# Mutating a minibinder against a tail assembly chaperone

The target was a tail assembly chaperone from Alphaproteobacteria.

Target sequence: MDLKTFRTDNEKEQDGTWVDLGDGVSRLKIARMNNPRYREAQQRKLQRYKMAARSKVVPDDVWEGILNELIAETILVDWEGITMDGEPYPYSIDHAKQALTDLKDFREMVIGFADDIANFKAEMDQATEKNSVRP

Starting binder: GLTVIERVRRRKAPRRGPLLKAFKAYADRLFEEALESGADLSDAYGEVQLRALQIRNDNADVELFKQLRKILDEADDEAERRRRQ

The predicted pose of the binder on its target:
Amino acid sequence: MDLKTFRTDNEKEQDGTWVDLGDGVSRLKIARMNNPRYREAQQRKLQRYKMAARSKVVPDDVWEGILNELIAETILVDWEGITMDGEPYPYSIDHAKQALTDLKDFREMVIGFADDIANFKAEMDQATEKNSVRP
Amino acid sequence: GLTVIERVRRRKAPRRGPLLKAFKAYADRLFEEALESGADLSDAYGEVQLRALQIRNDNADVELFKQLRKILDEADDEAERRRRQ
């Protein structure tokens, strides 16, 4: 195994990369799960909720909302070609948070893209290797 | 490529066994320390829940949090029972 197969593009990981949704018009800009901005924001948010965490009665949707906000701020950083109820739905952090909250399958898809190393590799290595290996 | 059986095992296979065992040990330790010191059990609860939230965020796994929360609440119930003795 060549360890260069684990190399990634730092800008894609931290700033995001475009992922096509397969409909020819829609794409999401996705940064990598656990990128530096994600980790920093997580620490700030957990400290902010330190006193609330002592309570047994905080509804689970409050805790889920913190995760969805974290993802909207640091993972799902842009989109293009997205609509809601047939109307254009421009990217904003608020719109991203709302979509991640309301649409659990969409959230899981976003997380899956962010956790897939293939999305963060440099394109040139794949194209060059493919052409030179096949006689 | 993965066979159909290997793909099914892969979907079910991300068992969190070592992670859940370590979390349980952490929770049990913090509640034990609170019992020994006479501290408010809500202090231990808060620290353990913050850890569970961090683990959930590190793994991006909402269902994992439900398992961690069950462990936390069981440790808390046991500690409250022992505090009454």
């Amino acid at each position: 195994m060549d360890l260069k197969t684990f190399r990634t593009d730092n800008e894609k990981e931290q700033d995001g990369t475009w992922v096509d949704l397969g409909d020819g018009v829609s794409r999401l800009k996705i940064a990598r799960m656990n990128n530096p901005r994600y980790r920093e924001a997580q620490q700030r948010k957990l400290q902010r909720y330190k006193m609330a965490a002592r309570s047994k009665v905080v509804p689970d949707d409050v805790w889920e909302g913190i995760l969805n906000e974290l993802i909207a701020e640091t993972i799902l950083v842009d989109w293009e070609g997205i609509t809601m109820d047939g109307e254009p739905y421009p990217y904003s952090i608020d719109h991203a948070k709302q979509a991640l909250t309301d649409l659990k399958d969409f959230r899981e898809m976003v997380i899956g893209f962010a956790d897939d190393i293939a999305n963060f590799k440099a394109e040139m290595d794949q194209a060059t290797e493919k052409n030179s290996v096949r006689p | 490529g993965l066979t159909v059986i290997e793909r099914v095992r892969r979907r079910k296979a991300p068992r969190r066994g070592p992670l859940l065992k370590a979390f349980k040990a952490y929770a049990d330790r913090l509640f034990e320390e609170a019992l020994e010191s006479g501290a408010d059990l809500s202090d231990a609860y808060g620290e353990v829940q913050l850890r569970a939230l961090q683990i959930r965020n590190d793994n991006a796994d909402v269902e994992l949090f439900k398992q961690l929360r069950k462990i936390l609440d069981e440790a808390d119930d046991e500690a409250e029972r022992r505090r009454r003795q």

Every statement about binding is a prediction from a modeled interface, with structures and outcomes alike computed rather than measured.

1. The first candidate carried L50E/R56N/V62I and was predicted to bind far more weakly than the starting design, which remained the incumbent. In the binder's second helix, Leu50 had rested against target Leu46, Lys50 and Ala53, while Arg56 had hydrogen-bonded to the backbone of target Trp63 and touched Leu67. Val62, in the third helix, had met target Glu64. The candidate could not be placed reliably, perhaps partly because glutamate brought a charge to a largely nonpolar contact.

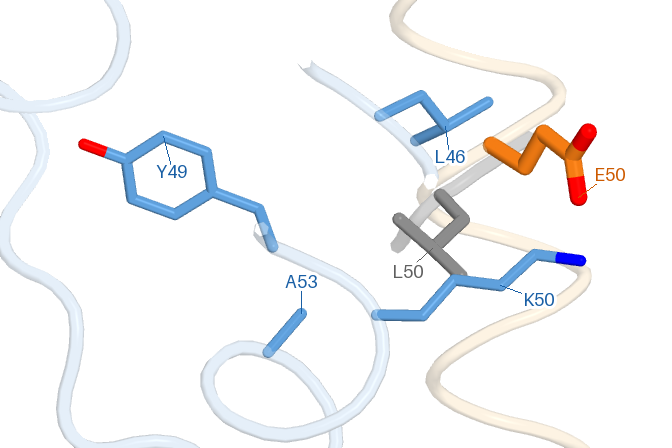
Binder mutation L50E, with the old side chain in gray, the new one in orange, and target Leu46, Tyr49, Lys50 and Ala53 in blue. Here and below, any dashes link polar atoms that lie close in one sampled model; only those that persist from model to model count as bonds in the text.

2. With S42P/A60L/D76F, predicted binding was much weaker. The binder shifted, and its loop residue 60 moved from target Met33 and Ile111 to Lys104 and Glu108. Pro42 lacked serine's hydrogen bond to target Arg54, and Phe76 lacked aspartate's salt bridge to target Lys56. Binder Asp43 also let go of Arg54, and new contacts elsewhere apparently did not compensate.

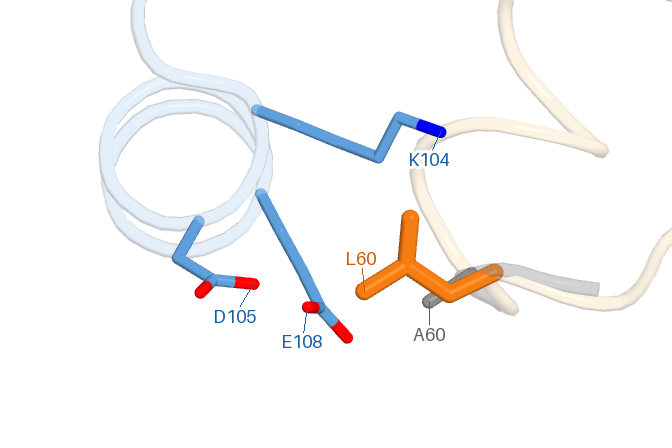
A60L beside target Lys104, Asp105 and Glu108, with the old binder laid onto the new pose.

3. L50Y/Q54H/A60Y was predicted to bind far more weakly, with no dependable binding arrangement. Binder Leu50 and Gln54 had both leaned on target Leu46, and Ala60 had nestled against target Met33 and Ile111. Three new rings may have crowded these sites, though their effects could not be separated.

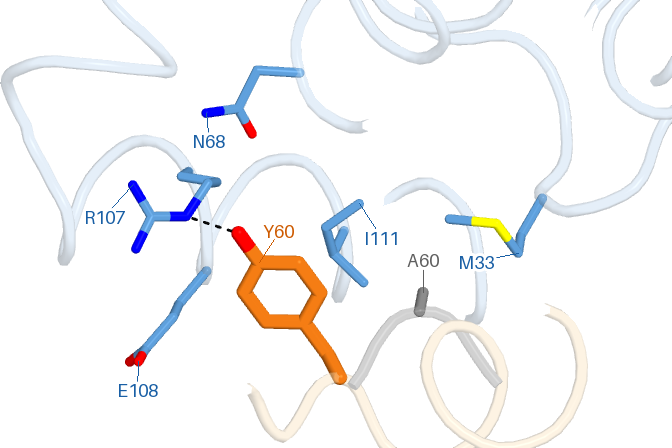
A60Y among target Met33, Arg107, Glu108 and Ile111.

4. Next came Q49S/L53T/E80A, which was expected to bind much more weakly. In the second helix, Ser49 and Thr53 still reached target Trp63, but Gln49's hydrogen bond to the target Ala53 backbone and Leu53's contact with target Leu46 were gone. Ala80 could not keep the salt bridge to target Lys56. The binder settled differently, its Leu50 leaving target Lys50 and Ala53 for Trp63 and Ile66.

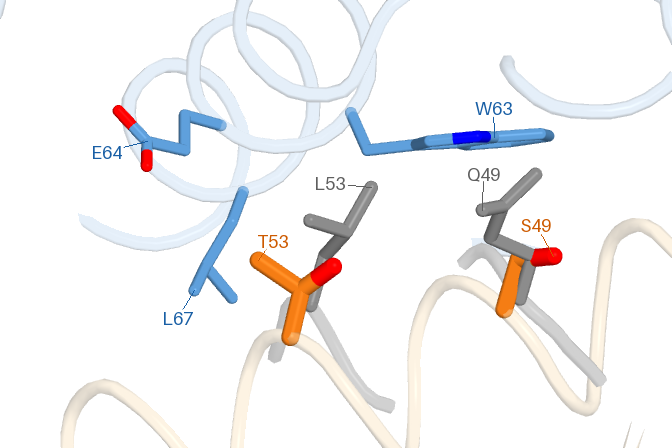
L53T and Q49S near target Trp63, Glu64 and Leu67, with the old binder superimposed on the new pose.

5. G46E/L53E/N57R put three charges into the second helix and was predicted to bind far more weakly. Binder Gly46 had grazed target Ala53 and Arg54, Leu53 had lain against target Leu46 and Trp63, and Asn57 had met target Tyr38, Gln42 and Leu70. No convincing complex emerged. Burying charges against such greasy residues is costly, which offers a likely explanation.

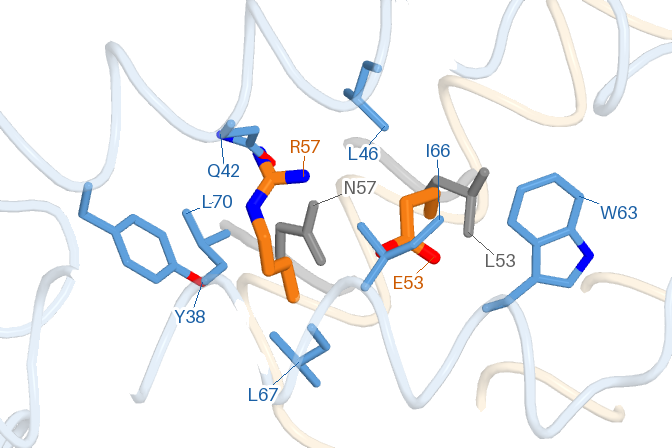
N57R and L53E laid onto the incumbent's pose, near target Gln42, Leu46, Trp63 and Leu70.

6. Modeled binding fell sharply with D43E/R56P/R69F, and the binder's position became uncertain. Its Asp43 had paired with target Arg54, while its Arg69 had bonded to target Asp60 and the Lys56 backbone. Glutamate preserved the charge at 43, but phenylalanine could make neither of Arg69's bonds. Proline, lacking a backbone NH, may also have distorted the second helix beside target Trp63.

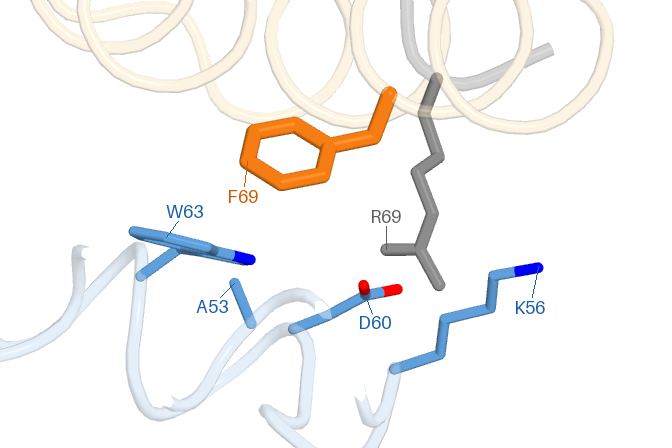
R69F with target Ala53, Lys56, Asp60 and Trp63.

7. The G46Y/Q49M/V62H candidate was predicted to bind far more weakly. It altered binder residues that had faced target Ala53, Arg54, Trp63 and Glu64, and gave no trustworthy structure from which to read new contacts. Gly46 had skimmed the target without any side chain, so one possibility is that tyrosine did not fit there.

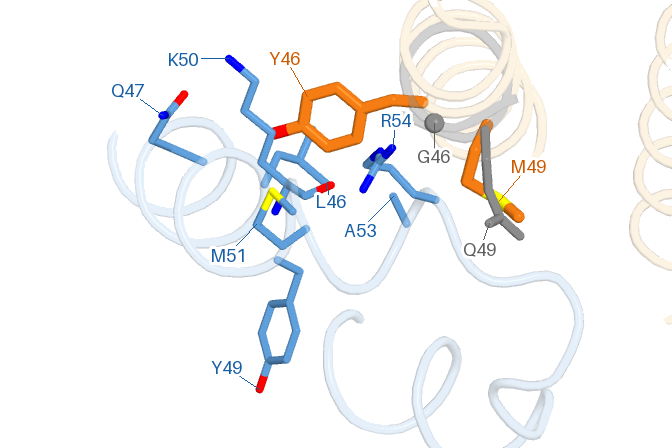
G46Y and Q49M overlaid on the incumbent's pose, near target Lys50, Ala53 and Arg54.

8. For L50F/R69S/D76N, the prediction was much weaker binding, without a well-defined complex. The binder's third helix lost the charges that had paired Arg69 with target Asp60 and Asp76 with target Lys56. Phenylalanine kept position 50 nonpolar, but may have been too bulky for leucine's place against target Leu46, Lys50 and Ala53.

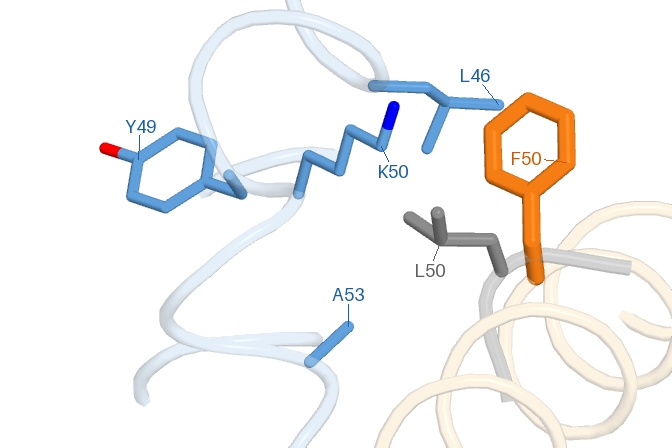
L50F laid onto the incumbent's pose, with target Leu46, Tyr49, Lys50 and Ala53.

9. S42D/G46L/Q49M was also expected to bind far more weakly and could not be positioned with confidence. Binder Ser42 had hydrogen-bonded to target Arg54, and Gln49 to the target Ala53 backbone. Crowding at binder position 46 was again plausible, but this candidate shared Q49M with candidate 7, so the pair could not distinguish those two mutations.

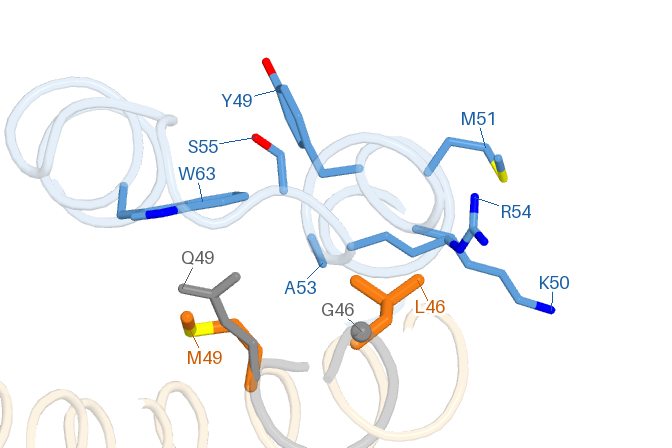
Q49M and G46L overlaid on the incumbent's pose, near target Ala53, Arg54 and Trp63.

10. Combining D40K/G46K/N57E gave far weaker predicted binding and no settled placement. In a binder loop, Asp40 had formed a salt bridge with target Arg54, and lysines at 40 and 46 could have repelled that arginine. Glu57 meanwhile put a charge where neutral asparagine had touched target Gln42 and Leu70. The starting design was still the incumbent.

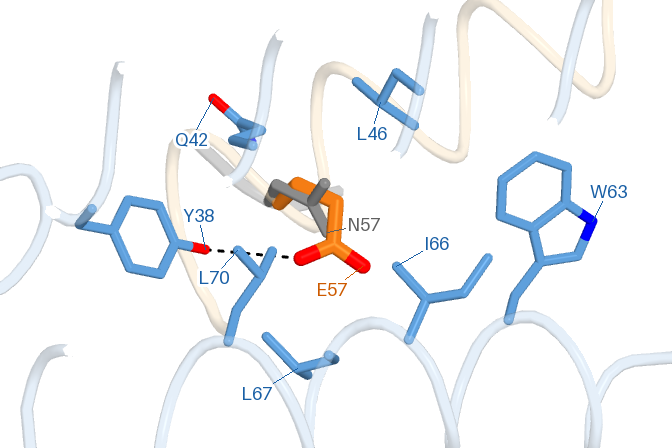
N57E surrounded by target Tyr38, Gln42, Leu46, Ile66, Leu67 and Leu70.

11. R56M/N57L/E80P was predicted to bind more tightly and became the incumbent. Binder Leu57 gave up asparagine's hydrogen bond to target Gln42, kept the backbone bond to Tyr38, and extended its packing from Gln42 and Leu70 to Leu46, Ile66 and Leu67. Met56 lay against target Glu64 and Leu67, without arginine's bond to the Trp63 backbone, and Pro80 lost the salt bridge to target Lys56. Filling the hydrophobic patch around binder position 57 probably outweighed these losses, although no mutation was tested alone.

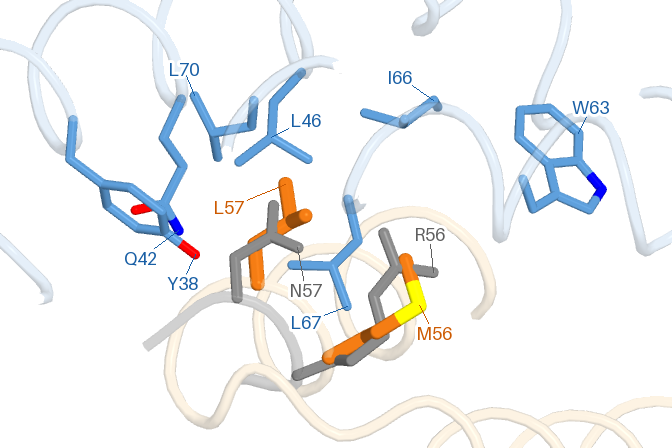
N57L and R56M with target Gln42, Leu46, Trp63, Ile66, Leu67 and Leu70.

12. Against this new incumbent, Q54A/L57A/K66P was predicted to bind far more weakly. Binder Ala57 retained its contacts with target Tyr38 and Gln42 but no longer reached Leu46, Ile66, Leu67 or Leu70, and Ala54 only brushed Leu46. That supported the case for a large nonpolar residue at 57, though Pro66 could also have disturbed the binder's third helix.

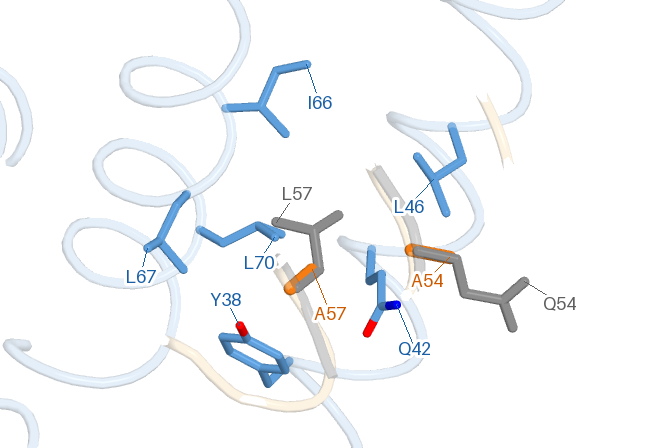
L57A and Q54A facing target Tyr38, Gln42, Leu46, Ile66, Leu67 and Leu70.

13. With Q49M/A60G/P80E, predicted binding was tighter, and all three mutations were carried forward. Binder Met49 shed glutamine's hydrogen bonds but stayed against target Ala53 and Trp63, suitable neighbors for a flexible nonpolar chain. Gly60 made only glancing contact with target Met33 and Ile111. Restoring Glu80 recovered the salt bridge to target Lys56 and removed a proline from the third helix, while binder Lys66 gained a bridge to target Glu64. Methionine was evidently acceptable at 49 here, making position 46 the likelier problem in candidates 7 and 9.

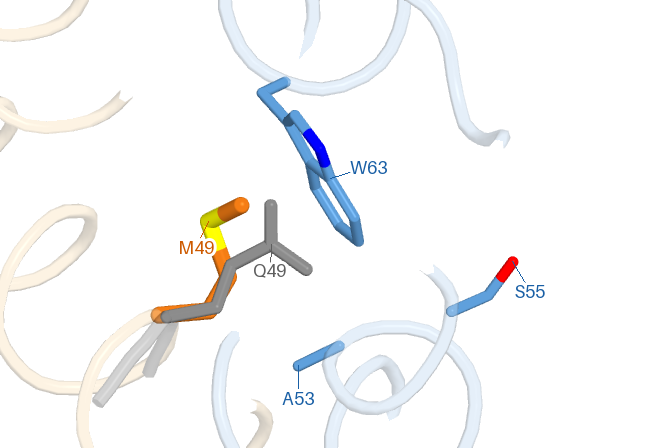
Q49M next to target Ala53, Ser55 and Trp63.

14. The V8S/P14A/L53A candidate was expected to bind more tightly and took over as incumbent. Binder Ala53 kept contact with target Trp63 but not Leu46, and the bridge from binder Lys66 disappeared. The first helix gained ground: Val4 met target Met109 and Gly112, and Ile5 met target Glu108. Its Ser8 scarcely reached the target and Ala14 made no lasting contact, so any benefit from them was probably indirect, perhaps through a more regular helix once proline was gone.

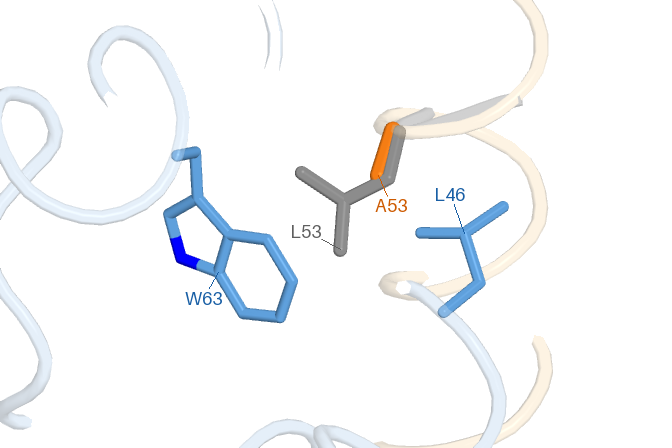
L53A beside target Leu46 and Trp63.

15. Y45Q/D76S/E80R left predicted binding about the same, so the incumbent stayed. Like tyrosine, binder Gln45 lay along target Arg54 and Lys56, and it added a hydrogen bond to the Arg54 backbone. Ser76 and Arg80 gave up the third helix's salt bridges to target Lys56. Either those bridges contributed little or the new bond offset their loss.

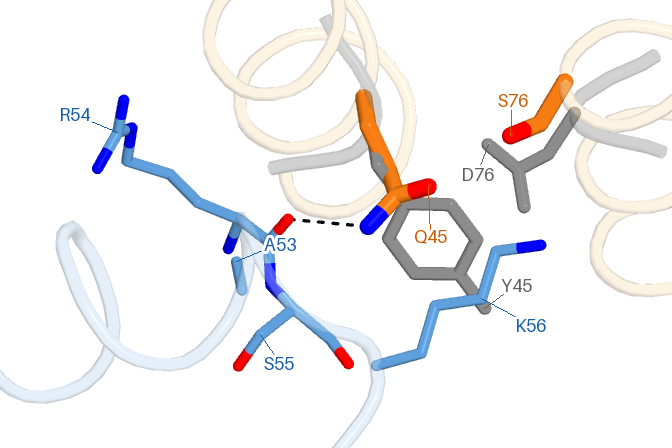
Y45Q and D76S with target Ala53, Arg54, Ser55 and Lys56.

16. D40H/L57I/R69N was predicted to bind about as tightly as the incumbent and was not kept. Binder Ile57 still packed against target Gln42, Leu46 and Leu70, trading Ile66 and Leu67 for packing with Tyr38, which suggests that a similar hydrophobe could serve there. His40 lost the salt bridge to target Arg54, and Asn69 held target Asp60 through a hydrogen bond instead of a charge pair.

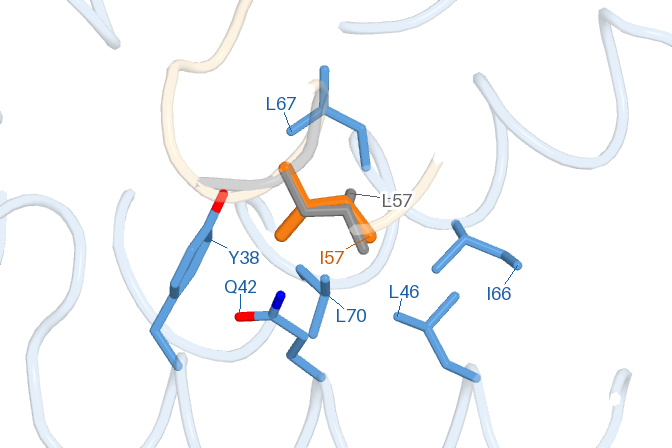
L57I among target Tyr38, Gln42, Leu46, Ile66, Leu67 and Leu70.

17. With R9L/R11Y/Y45I, computed binding was essentially unchanged, and the incumbent remained. In the first helix, Leu9 lost the salt bridges to target Asp105 and Glu108 while still touching Glu108, and Tyr11 lost the bonds to target Asp115 and Gly112. Binder Ile45 preserved the packing against target Arg54 and Lys56. New bonds from binder Ser42 to Arg54 and binder Asp73 to Lys56 may have compensated.

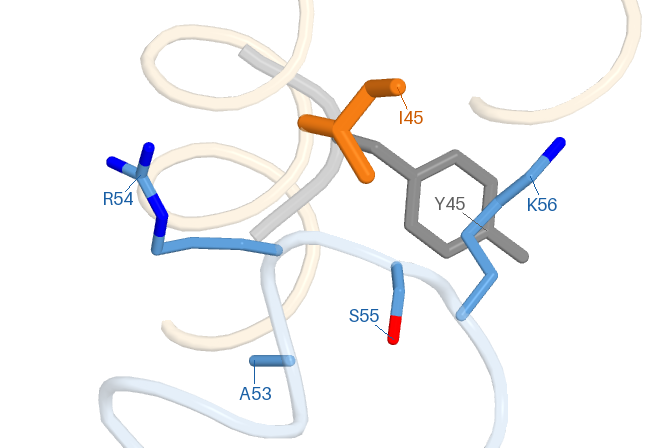
Y45I alongside target Ala53, Arg54, Ser55 and Lys56.

The best design overall was candidate 14, predicted to bind far more tightly than the start, with a confidently modeled interface. It carried V8S/P14A/Q49M/L53A/R56M/N57L/A60G, position 80 having returned to glutamate.

Final binder: GLTVIERSRRRKAARRGPLLKAFKAYADRLFEEALESGADLSDAYGEVMLRAAQIMLDNGDVELFKQLRKILDEADDEAERRRRQ

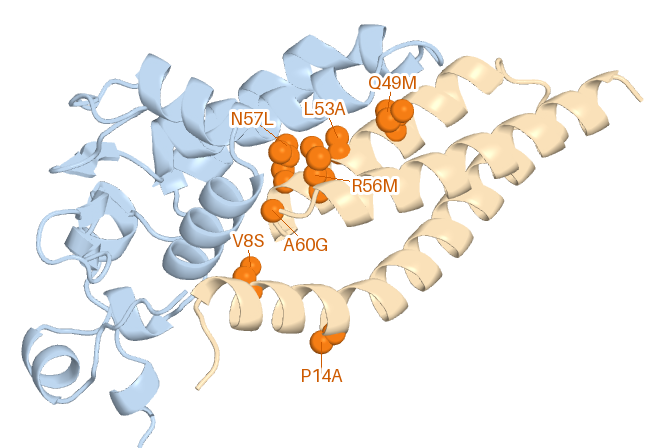
The final complex, with the target in pale blue, the binder in pale orange, and side chains that differ from the start as orange spheres.

For this target, the predictions favored a nonpolar face on the binder's second helix. The clearest preference was for leucine or isoleucine at 57, against the target patch around Leu46 and Leu70. The best design backed this with Met49, Ala53, Met56 and Phe65 around target Trp63, and Leu50 against target Lys50 and Ala53. Its first helix added a second nonpolar contact, with Val4 and Ile5 on target Met109.

Complementary charges surrounded that core: binder Asp40 and Asp43 faced target Arg54, Asp76 and Glu80 faced target Lys56, Arg69 faced target Asp60, and the first helix's arginines faced target Asp105, Glu108 and Asp115. Several of these pairs could be lost from the best design with little predicted change, and binder position 45 accepted tyrosine, glutamine or isoleucine.

The predictions disfavored candidates with a charge or alanine at binder position 57, a charge at 53, a charged or aromatic residue at 50, a large side chain in place of Gly46, or proline at 42, 56 or 66. Because mutations always came in groups, each of these preferences remains an inference.